# A minibinder for 3-hydroxybutyryl-CoA dehydrogenase

The starting design is a 94-residue helical minibinder against 3-hydroxybutyryl-CoA dehydrogenase from Gammaproteobacteria. All structures here are computed models, and the binding outcomes are predictions drawn from them, not measurements.

Target sequence: MKVLVLGTGQMGSGITALLLATAEVSEVIWWGRSDTHEETANRKLNRDLRRYGKLNSIEPEQMYGKLKLVNDFESVDSVSFCIEAISEHFDEKASLLGFVSEKLPEDCVLATNTSSFSITALSMHTFHPDKLIGMHFFNPTSVMELIEVVKGLNTSEEIIEKTVKLANLLNKKPIVVNESPGFVVNRMLIPMINEAIAILAENVASELDIDQAMKLGAHHPLGPLALADLIGNDVCLSIMETLHYETGDPKYRAHSLLRQYVRAGWLGRKTKKGFYDY

Starting binder: MAFILMSVLMKLRAIVGSSSSGSKGPFSDEDFDELEREVKALARELKRRGEERDLRRLDVFVEILMEDTDDLSPAERAFLSNAKDYIEAVIDSD

Binder helix 1 lies against target Val143, Met144, Pro221 and Leu222, and the loop after it follows target Tyr276 to Tyr278. Helix 3 covers target Pro140 and Val143 and presents acidic side chains to target Arg47, Arg50, Arg51 and Lys54. Each candidate carries swaps in the binder and is compared with the working design, the best so far.

## Helix 3 and helix 4

With p.Arg57His, the binder is predicted to grip the target less well. Arginine packs against target Val143 and Glu145, hydrogen-bonds to the Val143 backbone and forms a salt bridge with Glu145. The shorter, mostly neutral histidine reaches target Leu55 and the Ser142 backbone instead, which apparently cannot replace the charge pair.

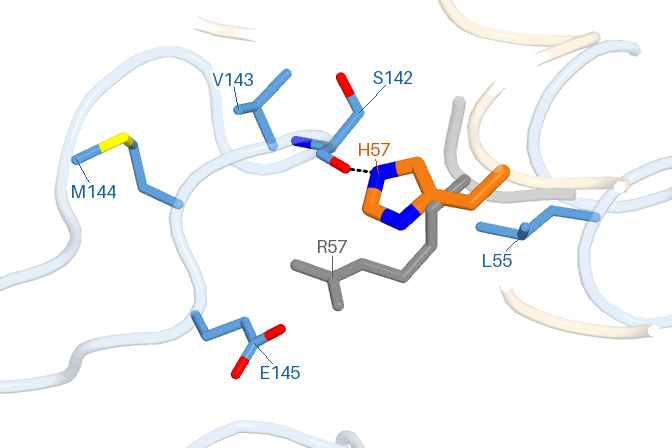
Close-up of p.Arg57His, with the old side chain gray, the new one orange, and target Leu55 and Ser142 to Glu145 blue. Only one of the repeated predictions is pictured each time, with dashes for its possible hydrogen bonds; the discussion ignores those that don't recur across predictions.

The swap p.Tyr86Phe is a probable wash. Neither ring at this helix 4 position makes steady contact with the target, so the hydroxyl has no interface role to lose.

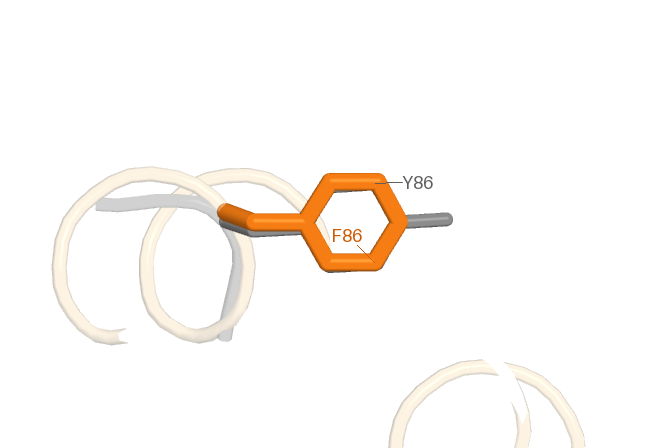
Close-up of p.Tyr86Phe, with no target residue near enough to draw.

## Helices 1 and 2

For p.Arg13Met, predicted affinity stays level. Methionine gives up arginine's hydrogen bond to the target Asn139 backbone but still packs against target Leu230, suggesting that the charged tip is dispensable.

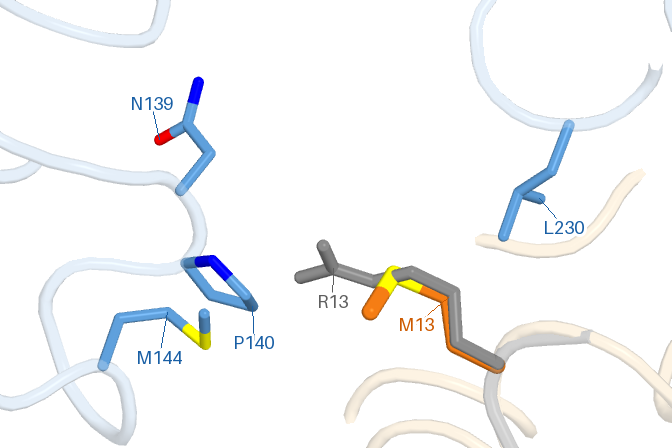
Close-up of p.Arg13Met with target Asn139, Pro140, Met144 and Leu230.

The complex bearing p.Ala14Gly is likely tighter, and this candidate becomes the working design. Glycine loses the methyl contact with target Leu222 and keeps the backbone hydrogen bond to target Arg269. Binder Asp54 also no longer sits near the like-charged target Glu145, but p.Arg13Met has that effect without benefit. The contacts leave the gain unexplained, though glycine may let the end of helix 1 settle more easily.

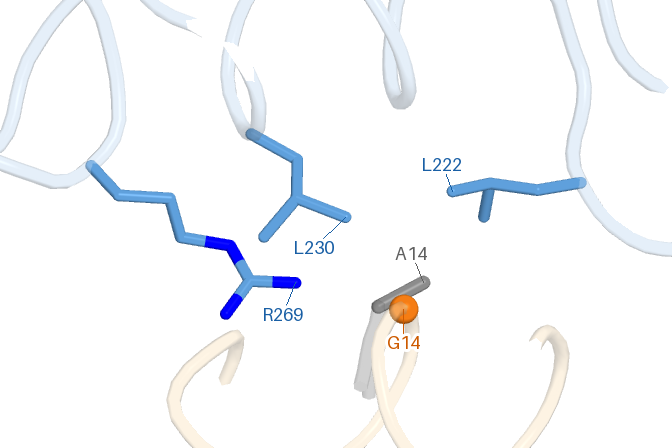
Close-up of p.Ala14Gly with target Leu222, Leu230 and Arg269.

With p.Asp29Glu, the modelled grip is about the same. This helix 2 position keeps its charge, and neither acid steadily touches the target.

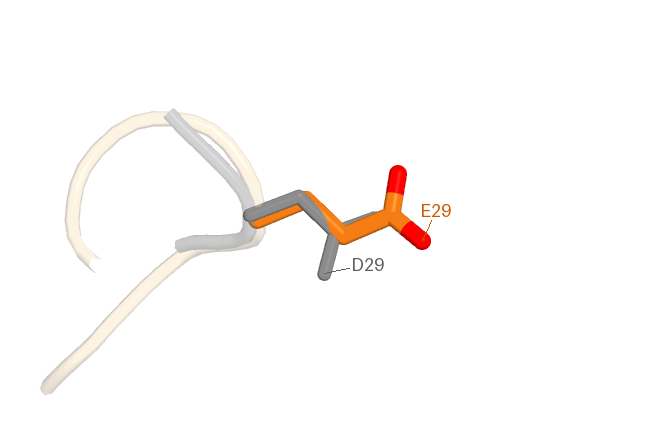
Close-up of p.Asp29Glu, with no target residue within drawing range.

## Helix 3 and the long loop

The combination p.Gly14Ala + p.Gly25Ser + p.Arg57Lys + p.Asp59Pro is a probable impairment. Lys57 keeps the salt bridge to target Glu145 but loses the hydrogen bond to the target Val143 backbone. Pro59 removes a salt bridge to target Lys54 and may distort helix 3. Ala14 undoes the earlier swap, while Ser25, like glycine, only grazes the target. No single swap can be blamed.

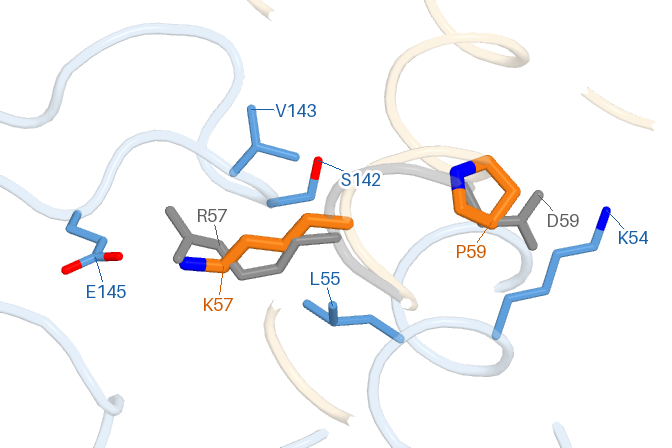
Close-up of p.Arg57Lys + p.Asp59Pro with target Lys54, Leu55, Ser142, Val143 and Glu145.

For p.Phe3Ile + p.Ser20His + p.Phe61Asp + p.Asp70Ser, predicted affinity falls sharply. Asp61 gains a salt bridge to target Arg51 but gives up phenylalanine's packing on target Pro140 and Val143. A charge beside that nonpolar patch is a plausible cause, though it is not tested alone. His20 adds a hydrogen bond to the target Tyr278 backbone, and positions 3 and 70 make no steady contact.

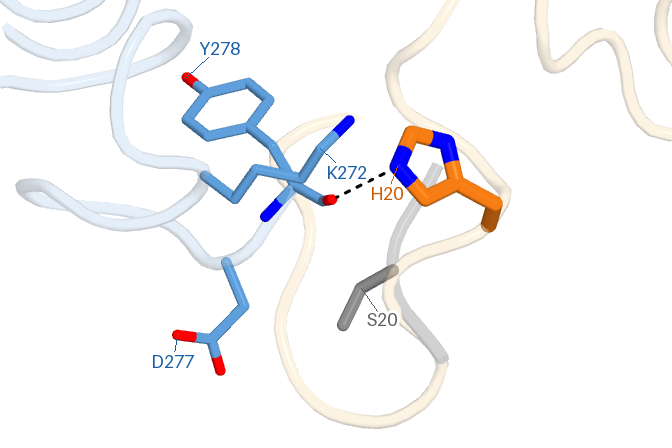
Close-up of p.Ser20His with target Lys272, Asp277 and Tyr278.

The complex bearing p.Arg56Asn is likely no different in strength. Both side chains rest on target Leu55, a contact that seems not to need arginine's length or charge.

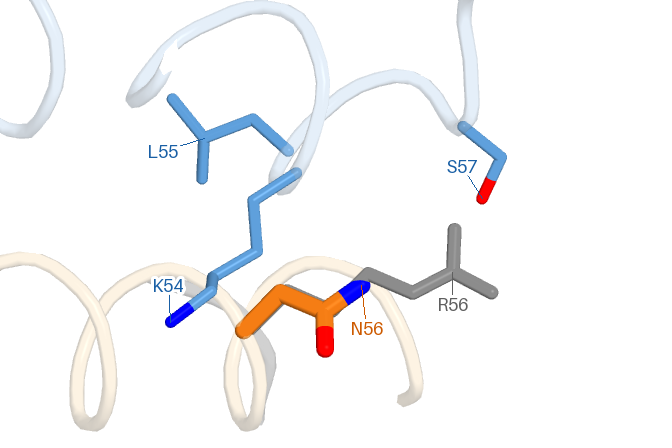
Close-up of p.Arg56Asn with target Lys54, Leu55 and Ser57.

With p.Arg53Tyr, the binder is expected to hold about as well. Tyrosine keeps the packing on target Leu55 and hydrogen-bonds to target Asn171 in place of Asn56, apparently an even trade.

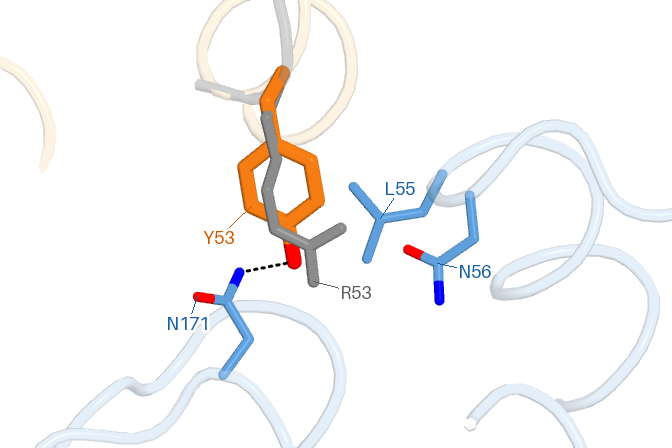
Close-up of p.Arg53Tyr with target Leu55, Asn56 and Asn171.

The swap p.Gly25Trp probably weakens binding. Despite its bulk, tryptophan only brushes target Leu208 and Tyr276. Binder Lys24 gains some contact, but binder Ser20 comes off target Tyr278, so the loop may need glycine's flexibility to lie properly.

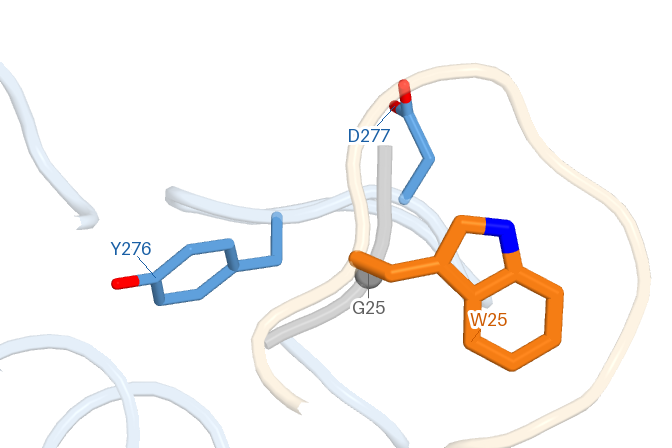
Close-up of p.Gly25Trp with target Tyr276 and Asp277.

For p.Arg13His + p.Ser18Gln + p.Arg57Lys + p.Phe61Tyr, the prediction is a large loss of affinity. His13 keeps target Leu230 but drops the bond to Asn139. Gln18 leaves target Tyr278, as does binder Ser20. Lys57 retains its salt bridge but loses target Val143, and Tyr61 loses target Pro140. The cost may be spread over all these sites.

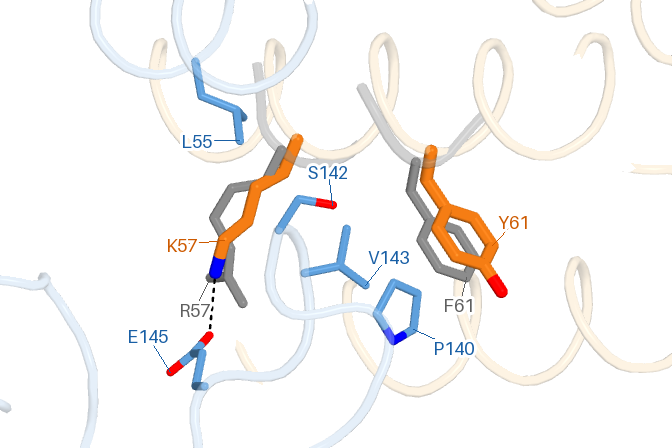
Close-up of p.Arg57Lys + p.Phe61Tyr with target Leu55, Pro140, Ser142, Val143 and Glu145.

The complex bearing p.Val60Ala is likely looser. Valine packs against target Arg51 and Lys54, whose long side chains offer nonpolar surface, while alanine touches only target Leu55. Binder Ile64 also loses target Pro140, suggesting that valine's bulk helps seat the helix.

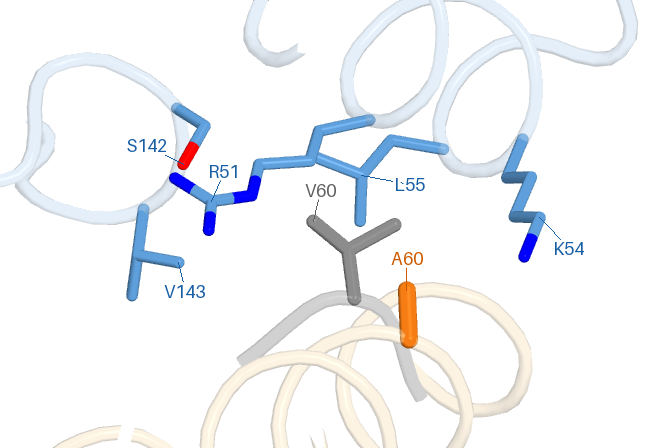
Close-up of p.Val60Ala with target Arg51, Lys54, Leu55, Ser142 and Val143.

With p.Phe27Tyr, the computed grip is much the same. Phenylalanine packs on target Leu222, whereas tyrosine just skims it, along with target Lys215 and Ala226. Close packing here appears to matter little.

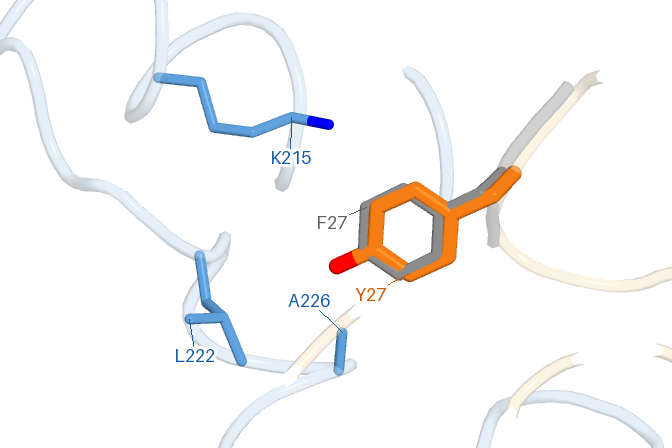
Close-up of p.Phe27Tyr with target Lys215, Leu222 and Ala226.

## Across both contact helices and the loop

The combination p.Ile4Arg + p.Arg13Met + p.Phe61Met + p.Glu63Ile is a probable improvement and becomes the working design. Met13 trades contacts with target Asn139 and Leu230 for a backbone hydrogen bond to target Arg269. Flexible, nonpolar Met61 still covers target Pro140 and Val143, and binder Val60 now reaches Val143 too. Ile63 replaces salt bridges to target Arg50 and Lys54 with packing on Lys54, while Arg4 makes no steady contact. Better nonpolar fit may explain the gain, but no swap can take sole credit, and p.Arg13Met alone is neutral in the starting design.

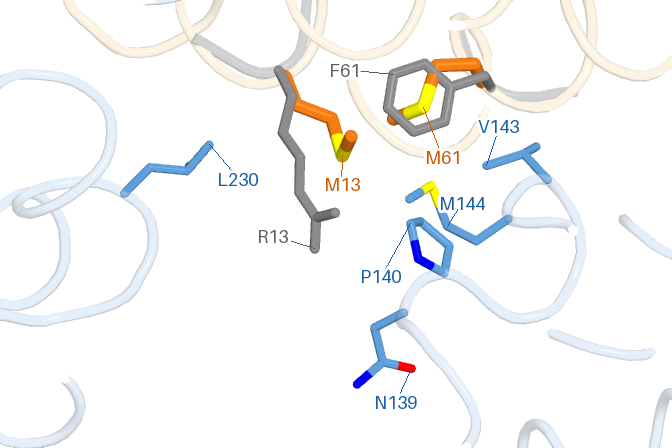
Close-up of p.Arg13Met + p.Phe61Met with target Asn139, Pro140, Val143, Met144 and Leu230.

For p.Ser18Val + p.Lys24Gln + p.Arg56Glu + p.Asp68Gln, predicted affinity drops steeply. Gln24 loses the salt bridge to target Glu207 and the backbone pairing with target Asp277. Gln68 loses salt bridges to target Arg47 and Arg51, and binder positions 18 and 20 both leave target Tyr278. Glu56 moves from target Leu55 to a salt bridge with Lys54, which seemingly cannot offset these combined losses.

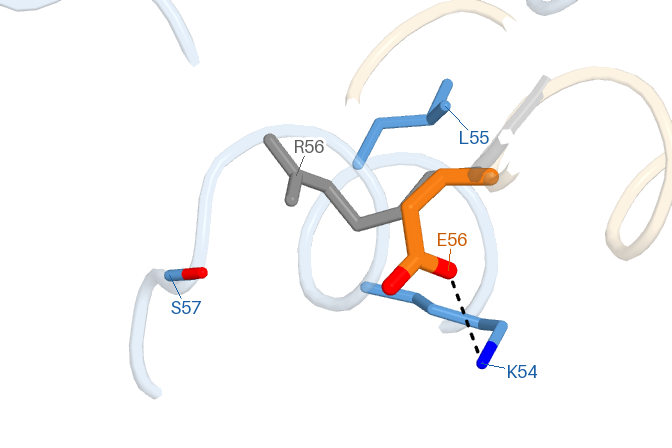
Close-up of p.Arg56Glu with target Lys54, Leu55 and Ser57.

## The resulting design

The best design carries p.Ile4Arg + p.Arg13Met + p.Ala14Gly + p.Phe61Met + p.Glu63Ile. It is predicted to bind far better than the start, with a confidently modelled interface.

Final binder: MAFRLMSVLMKLMGIVGSSSSGSKGPFSDEDFDELEREVKALARELKRRGEERDLRRLDVMVIILMEDTDDLSPAERAFLSNAKDYIEAVIDSD

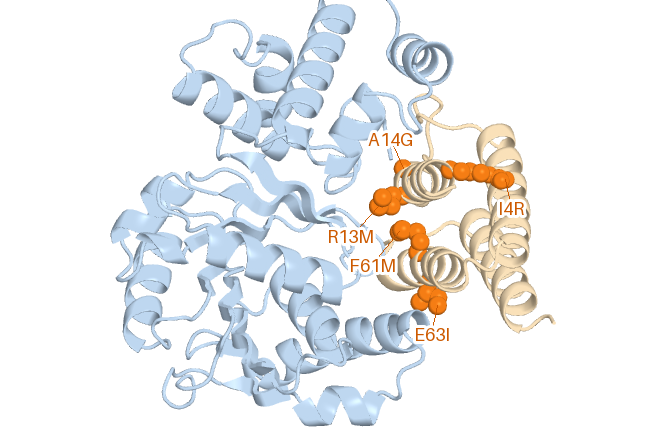
The whole final complex, with the target pale blue, the binder pale orange and the side chains that differ from the start as orange spheres.

## What the target wants

The predictions favor a nonpolar face on binder helix 3: valine rather than alanine at 60, methionine or phenylalanine at 61, and Ile64, together covering target Arg51, Pro140 and Val143. Isoleucine is accepted at 63. Beside this face, they favor arginine at 57, which engages both target Glu145 and the Val143 backbone.

Glycine is preferred to alanine at binder position 14, where the backbone meets target Arg269, and to tryptophan at 25. Binder Ser18 and Ser20 against target Tyr278, Lys24 against target Glu207, and Asp68 against target Arg47 and Arg51 look worth keeping, although that evidence comes from combined swaps. Binder positions 13, 27, 29, 53, 56 and 86 tolerate the single swaps tried.

The models argue against histidine at 57, reduced bulk at 60 and a large side chain at 25. Less certainly, they disfavor lysine at 57, proline within helix 3 and polar groups at 61.